Reading a nanobody interface through its mutants

The starting design is a nanobody (VHH) that lies across helix, strand and loop residues of a 4'-phosphopantetheinyl transferase domain-containing protein from Gammaproteobacteria. All structures and binding outcomes here come from computation, not measurement.

Target sequence: MQDLHLWLCSRHNIANSDHFKRQVLSRYTGVAPQDWRFSLGQHGKPGLLDSLRPLDFNLSHSGDWLACAVTAGTVVGLDLERYDPDRDVMKLARRYFQADEIVALQACGKVDQIARFYDYWTLKEARIKARGAALGLELESSGFKLDFPANAGGVTGLGEIRENPDDLANQAYYCVLDPVAAYRLAICWLRPAGVLPRLRLFELRGADQSEREPSQLLRAVSTPG

Starting nanobody, numbered sequentially along its chain: DVQLQESGGGLVQAGGSLRLSCAASGSISDFFVMGWWRQAPGKEREFVARIISGSITNLADSVKGRFTISIDSAENTLALQMNRLKPEDTAVYYCFAAVGRQYWGQGTQVTVSS

The predicted pose of the binder on its target:
């Protein structure tokens, strides 16, 4: 197994996304949050950026929440989205989703349709962040088959995610989480062959932190290849 | 709470070798990152070496080619092999571990005489 950590933080508990990034990364490096220096393309000590290698991380924010995934030895992408109940999700799906996903959305009741849209949307965005660092990947270049309820007060089991088409040689690990009411979060973790991530979940609350059990927030995972 | 205890420090002549060890009270396989930092008199604490997810190593440029970091899961210890030591390597060496929360050892003195 290789480590995959997910950090969550309310915007009320942190000054901004840069401070959040500094707090999370300093947990892994021994550098105090305020001592981080940027050297991205301009100025700063390469040593601080070098001290992050070979870690990989990805940030996302939506509404009142921030999320950060941290891993090592591979690449991770994540996407966090607050539901917008006024969004015309079918219009966006017709533009960006595959035909079988659009059919699945049309089969949902209206409340479930919004939640299911964000299942698809966050998975596609997480995939692009992980796989498509180069420009040119499109949201419709992948599809997903989802074997779990869109909206589940009281989830009764871990659901299944399958990427379509499935490339066995280049499989990614996906998971979908319900981190906070009216939010969806998806992670795409580029899986080394035969390896599963050890997912751990943390929440920052000012200077304090707590660990949460992933089973309380996980909706679905991809099946090992 | 996790406790880290360093050992293996001491006095050595320039060009010599030392091996530091760090014992952990919890299973070291549970830590995302383990590593070594050092602090010389009058200087800030600086990064030396780390091992991530038990296998991926990263060393500071100043020690590459001279130091090696390793984990012995059977002994539940982290080790730092230090070769071709220089007076500039004189410092207190601290064991570091992280799994969402940081843990630091008390430190062990390494003194390299010219």
């Amino acid at each position: 197994m290789q480590d995959l950590h997910l950090w969550l933080c309310s915007r009320h508990n942190i000054a901004n996304s840069d401070h959040f990034k500094r707090q999370v990364l300093s947990r892994y490096t021994g550098v105090a949050p305020q001592d981080w220096r940027f050297s991205l393309g301009q100025h700063g000590k390469p040593g601080l950026l070098d001290s992050l290698r070979p870690l990989d991380f990805n940030l996302s924010h939506s509404g009142d929440w921030l999320a950060c995934a941290v891993t090592a030895g591979t690449v991770v992408g994540l996407d966090l989205e607050r539901y917008d109940p006024d969004r015309d999700v079918m219009k966006l799906a017709r533009r960006y989703f595959q035909a079988d996903e659009i059919v699945a959305l049309q089969a949902c009741g209206k409340v479930d349709q919004i939640a299911r849209f964000y299942d698809y949307w966050t998975l596609k965005e997480a995939r692009i962040k992980a796989r498509g660092a180069a420009l040119g990947l499109e949201l419709e270049s992948s599809g997903f088959k989802l074997d779990f309820p869109a909206n589940a007060g009281g989830v009764t089991g871990l659901g299944e995610i399958r990427e379509n088409p499935d490339d066995l040689a280049n499989q990614a690990y996906y998971c979908v989480l319900d981190p906070v009411a009216a939010y969806r979060l998806a992670i795409c973790w580029l899986r080394p062959a035969g390896v599963l991530p050890r997912l751990r979940l943390f929440e920052l609350r000012g200077a304090d932190q707590s660990e949460r059990e992933p089973s309380q927030l996980l909706r679905a995972v991809s099946t090992p290849g | 709470d996790v406790q880290l205890q360093e050992s293996g420090g001491g006095l050595v002549q320039a060009g010599g070798s030392l091996r530091l060890s760090c014992a952990a009270s919890g299973s070291i396989s549970d830590f995302f990152v383990m590593g070594w930092w050092r602090q010389a008199p009058g200087k800030e604490r600086e990064f030396v070496a780390r091992i991530i997810s038990g296998s991926i190593t990263n060393l500071a440029d100043s020690v590459k080619g001279r130091f090696t970091i390793s984990i012995d899961s059977a002994e539940n210890t982290l080790a730092l092999q230090m070769n071709r030591l220089k007076p500039e390597d004189t410092a207190v060496y601290y064991c570091f571990a992280a799994v969402g929360r940081q843990y630091w050892g008390q430190g062990t003195q390494v003194t390299v005489s010219s």

The binder's CDR1 sets F32 among target D3, H5, Y28, L55, V70, T71 and A72. CDR2 reaches target D3 and the S51–P54 loop, while CDR3 meets target S26–G30, R200 and Q209. Each mutant is built on and compared with the reference, the best design so far. Every change named is in the binder.

Problem. How does D30E, in CDR1, alter the predicted interaction?

Solution. It leaves it essentially unaltered. D30 forms a salt bridge with target R198. The longer glutamate keeps it and adds a salt bridge and backbone hydrogen bond to target R200. Either acid seems to suit these arginines, and the reference keeps D30.

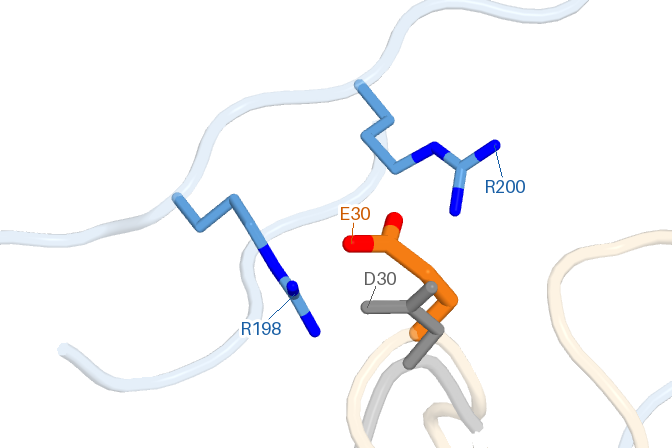
D30E beside target R198 and R200, with the old side chain gray, the new one orange and target residues blue. Throughout, dashed lines are the polar contacts of just the one model drawn; only those that persist from model to model count as bonds in the text.

Problem. Would F96R, in CDR3, be expected to bind weaker or stronger?

Solution. Much weaker, most likely. F96 rests against target Y28, T29 and G30, whereas the mutant cannot be placed reliably. A charged group probably suits this uncharged surface poorly.

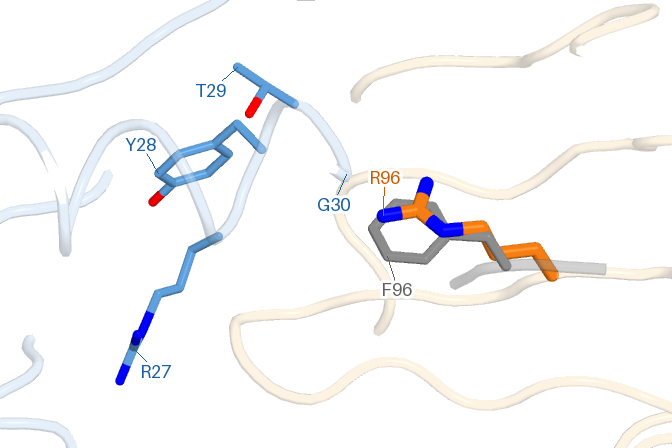
F96R with target R27, Y28, T29 and G30.

Problem. Is V99G, in CDR3, a predicted improvement?

Solution. No, it is on par. Valine leans on target R200, and glycine hydrogen bonds to that residue through its backbone instead. The side chain appears dispensable, though the reference retains it.

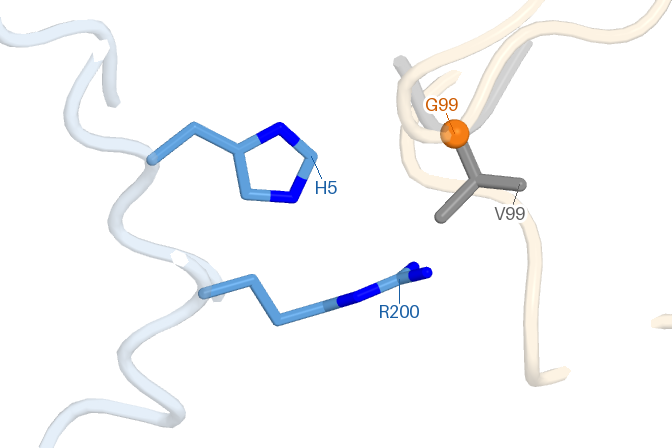
V99G with target H5 and R200.

Problem. Which word fits predicted binding with R50F in CDR2 plus A98S in CDR3: stronger or weaker?

Solution. Stronger. R50 touches target S51 and hydrogen bonds to its backbone; F50 instead lies against target T29 and L52, a plausible home for a nonpolar ring. A98 only grazes target R27 and Y28, while S98 bonds to the R27 backbone and nestles against Y28. Binder N58 picks up target S51 and P54, and binder W104 leaves target G30. Neither change can be credited alone, and both enter the reference.

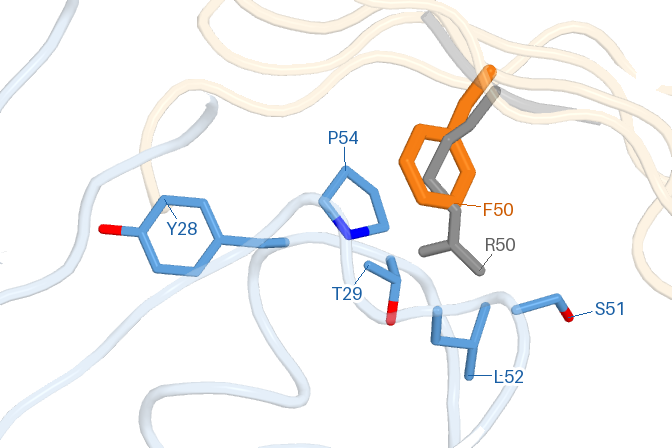
R50F with target Y28, T29, S51, L52 and P54.

Problem. Which way does predicted binding move with D30R and F32T, both in CDR1?

Solution. Sharply downward, with no dependable binding arrangement. D30R puts a positive charge where an acid pairs with target R198, and F32T removes the ring between target H5, Y28 and V70. Either could be responsible.

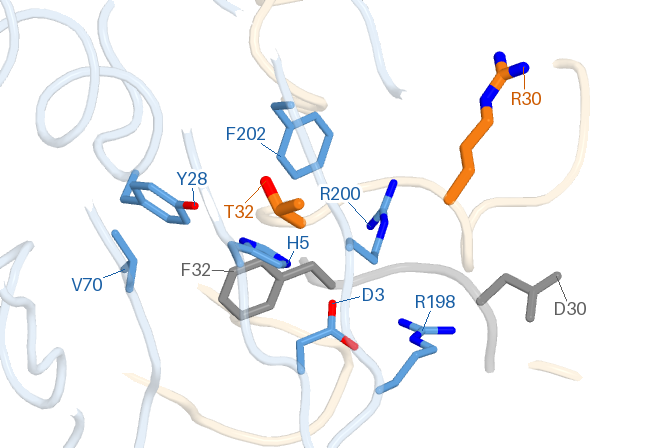
D30R and F32T with target D3, H5, Y28, V70, R198, R200 and F202.

Problem. What does S98I do to the modelled interaction?

Solution. It greatly diminishes it, leaving the binder's position uncertain. Isoleucine cannot make serine's side-chain hydrogen bond near target R27. Since the starting alanine is tolerated, however, crowding against target Y28 seems the likelier trouble.

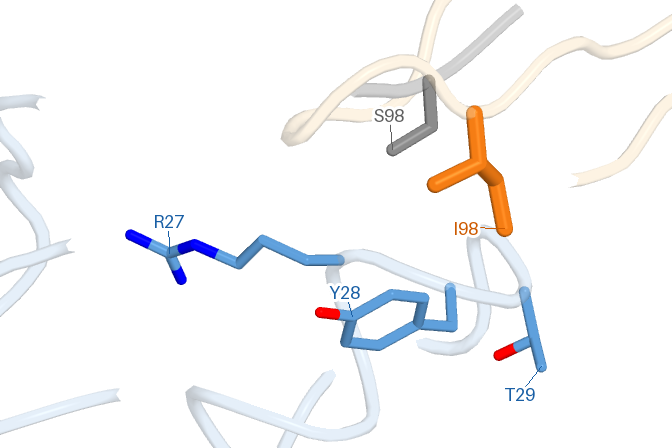
S98I with target R27, Y28 and T29.

Problem. Should we expect F32S to bind weaker or stronger?

Solution. Far weaker, and no trustworthy complex emerges. F32 spans a largely nonpolar patch that includes target Y28, L55, V70 and A72. A small polar serine presumably leaves it unfilled.

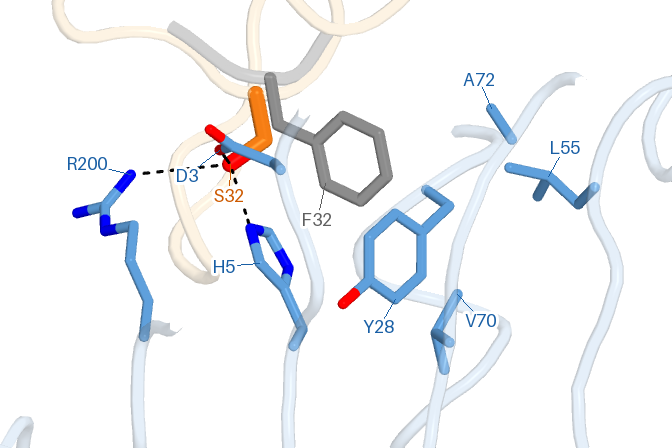
F32S with target D3, H5, Y28, L55, V70, A72 and R200.

Problem. Is F32A predicted to improve on the reference?

Solution. No, it is a large step backward, again without a settled placement. Alanine is nonpolar, but its methyl group cannot cover the same patch. Together with serine and threonine, it suggests that this site needs bulk.

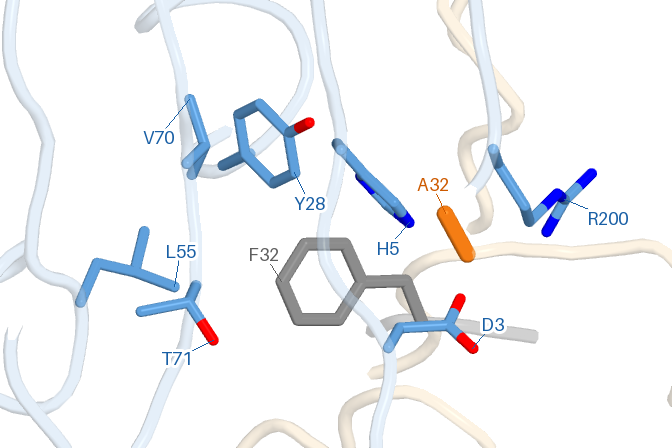
F32A with target D3, H5, Y28, L55, V70, T71 and R200.

Problem. Stronger or weaker: what is the prediction for Q102Y, in CDR3?

Solution. Weaker. Q102 sits against target R27 and hydrogen bonds to the backbone of target S26. Tyrosine keeps the packing but loses the bond, and binder F32 slips off target V70. The flexible amide may reach that backbone more easily than a rigid ring.

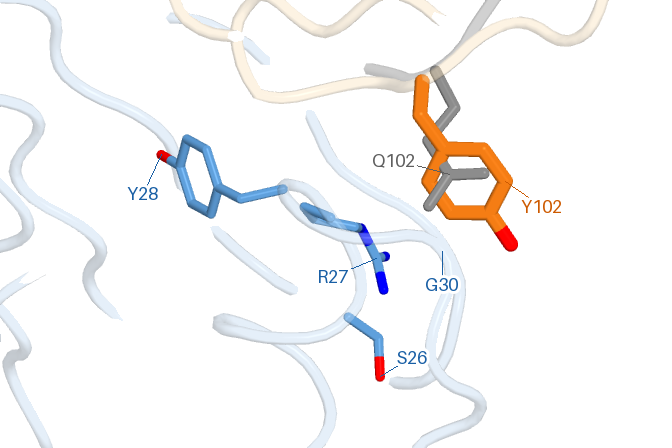
Q102Y with target S26, R27, Y28 and G30.

Problem. In which direction do V99Y and Q102A together move computed binding?

Solution. Steeply downward. Valine's contact with target R200 gives way to a tyrosine that only brushes target H5, R200 and F202. A102 lacks glutamine's hydrogen bond and scarcely reaches target S26 and R27. Binder W37 also loses target G30. The missing bond echoes Q102Y, but the two effects cannot be separated.

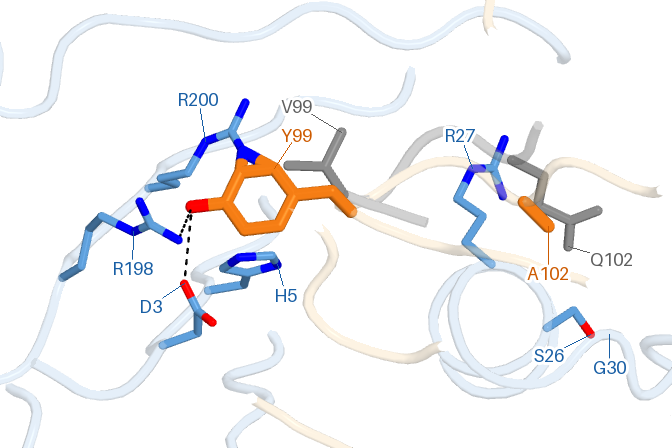
V99Y and Q102A with target D3, H5, S26, R27, G30, R198 and R200.

Problem. How does F96R affect the predicted interaction now that the reference carries F50 and S98?

Solution. It is severely diminished, and the model again finds no convincing fit. The ring's contact with target Y28, T29 and G30 seems just as valuable in this background.

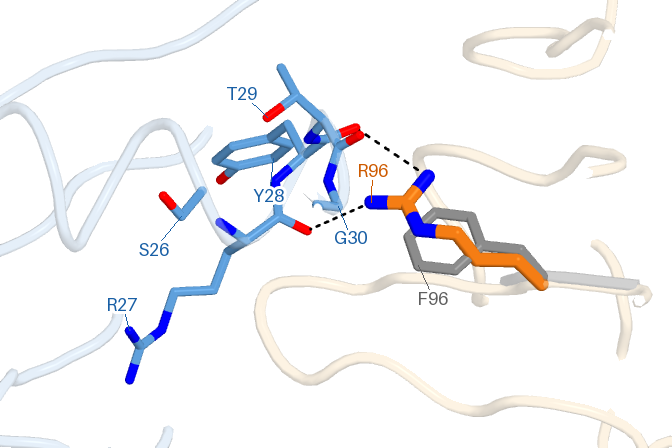
F96R with target S26, R27, Y28, T29 and G30.

Problem. Would N58D, in CDR2, be predicted to bind weaker or stronger?

Solution. Stronger, most likely. N58 bonds to the backbone of target S51 and touches target P54. Aspartate keeps P54, bonds to the backbone of target L52 and R53, and forms a salt bridge with R53. A similar shape with a complementary charge plausibly explains the gain. Binder V33 and I52 now reach target L52, and binder S53 adds a bond to the target D3 backbone, although binder W37 loses its bond to target T29 and binder F96 leaves target G30. D58 joins the reference.

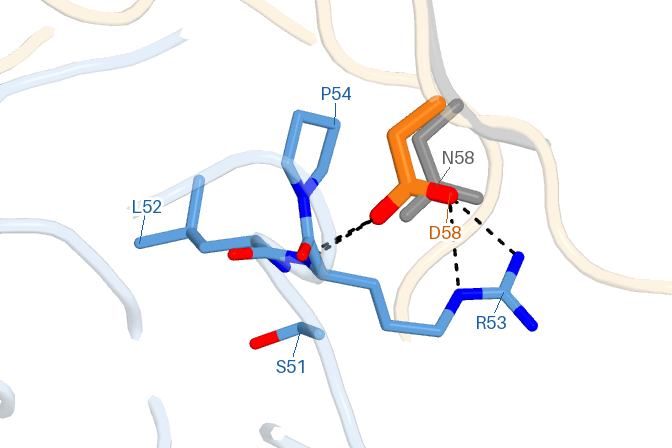
N58D with target S51, L52, R53 and P54.

Problem. Is S53G in CDR2, combined with F96W, an expected improvement?

Solution. No, it is a major setback, with no reliable docking position. Glycine drops the hydroxyl that engages target D3, while tryptophan may be too large beside target Y28 and T29. The pair cannot tell us which matters more.

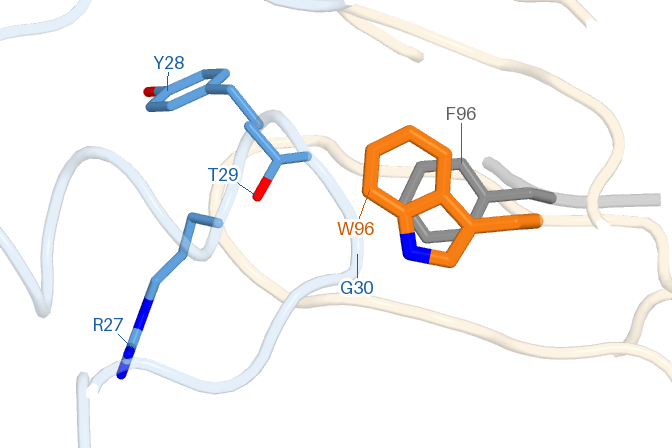
F96W with target R27, Y28, T29 and G30.

Problem. Is stronger or weaker the word for predicted binding with S29V in CDR1 plus S98N?

Solution. Weaker, by a wide margin, and the complex is poorly defined. S29 bonds to target R198 through its backbone, which valine could in principle preserve. Asparagine enlarges position 98 beside target R27 and Y28, so crowding is plausible, but S29V may contribute.

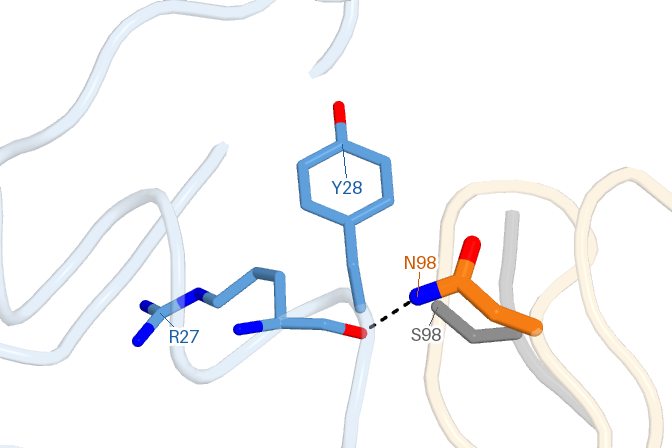
S98N with target R27 and Y28.

Problem. Where does S53L take predicted binding?

Solution. Far downward. S53 hydrogen bonds to target D3 and its backbone; leucine merely touches target A72. Binder W37 and F96 regain target T29 and G30, respectively, but binder S29, F32 and V33 lose target R198, V70 and L52. The hydroxyl probably helps hold the binder in register.

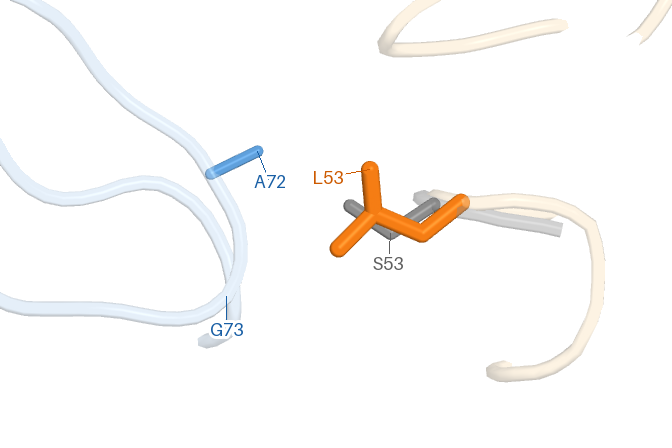
S53L with target A72 and G73, the old binder overlaid on the new pose.

Problem. How does S98E alter the computed interaction?

Solution. It is strongly diminished, with no credible placement. Target R27 might look like a partner for glutamate, but serine binds its backbone, close against target Y28. Nonpolar, amide and acidic replacements all accompany large drops, which points to limited room.

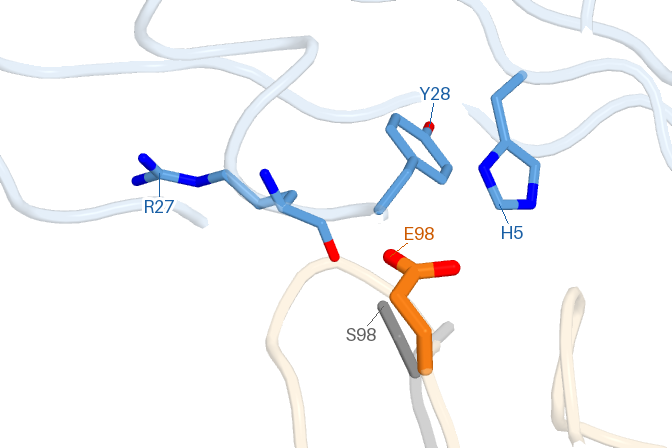
S98E with target H5, R27 and Y28.

Problem. Do we expect G100Q, in CDR3, to bind weaker or stronger?

Solution. Stronger, most likely. Glycine offers only a backbone hydrogen bond to target Q209. Glutamine trades that for packing against target W7, F202 and Q209, apparently covering unused aromatic surface. Binder D30 gains a backbone bond to target R200, binder I52 reaches target L55, and binder S98 shifts its bond from target R27 to Y28. Binder V33 and V99 lose target Y28 and R200, respectively. Q100 enters the reference.

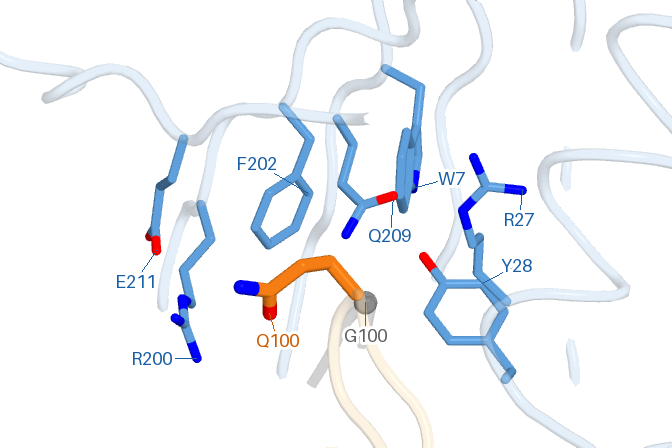
G100Q with target W7, R27, Y28, R200, F202, Q209 and E211.

Problem. Does D58Y improve predicted binding?

Solution. No, it is a long step backward. Tyrosine lies against target L52 and P54 but gives up aspartate's hydrogen bonds and its salt bridge to target R53. Binder L59 loses its backbone bond to R53, binder I52 leaves target L52, and binder V33 swaps target L52 for Y28. Ring packing seemingly cannot replace this polar network.

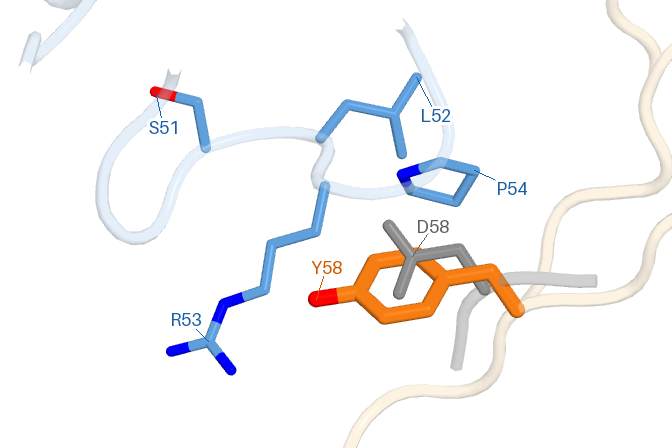
D58Y with target S51, L52, R53 and P54.

The best design overall carries R50F, N58D, A98S and G100Q. Its interface is modelled with confidence, and it is predicted to bind far better than the starting design.

Final sequence: DVQLQESGGGLVQAGGSLRLSCAASGSISDFFVMGWWRQAPGKEREFVAFIISGSITDLADSVKGRFTISIDSAENTLALQMNRLKPEDTAVYYCFASVQRQYWGQGTQVTVSS

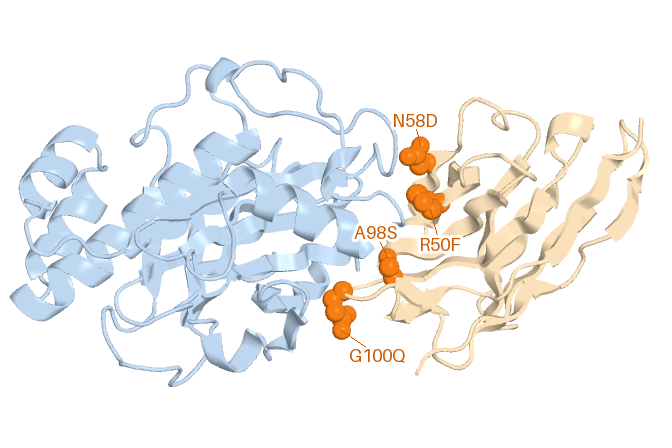
The final complex, with the target pale blue, the binder pale orange and side chains that differ from the start as orange spheres.

What, then, does this target want? The predictions favor a bulky ring at binder position 32, filling the patch around target Y28, L55 and V70, and phenylalanine at 96 against target Y28 and T29. They favor serine at 53 for target D3, aspartate at 58 for target R53, glutamine at 100 over target W7 and F202, and glutamine at 102 for the target S26 backbone. Binder position 98 does best small, with serine favored in combination with phenylalanine at 50. There is latitude for either acid at 30 and for valine or glycine at 99. The predictions argue against shrinking 32, enlarging 98, placing arginine at 96, or trading the hydrogen-bonding side chains at 53, 58 and 102 for bulkier, less polar ones.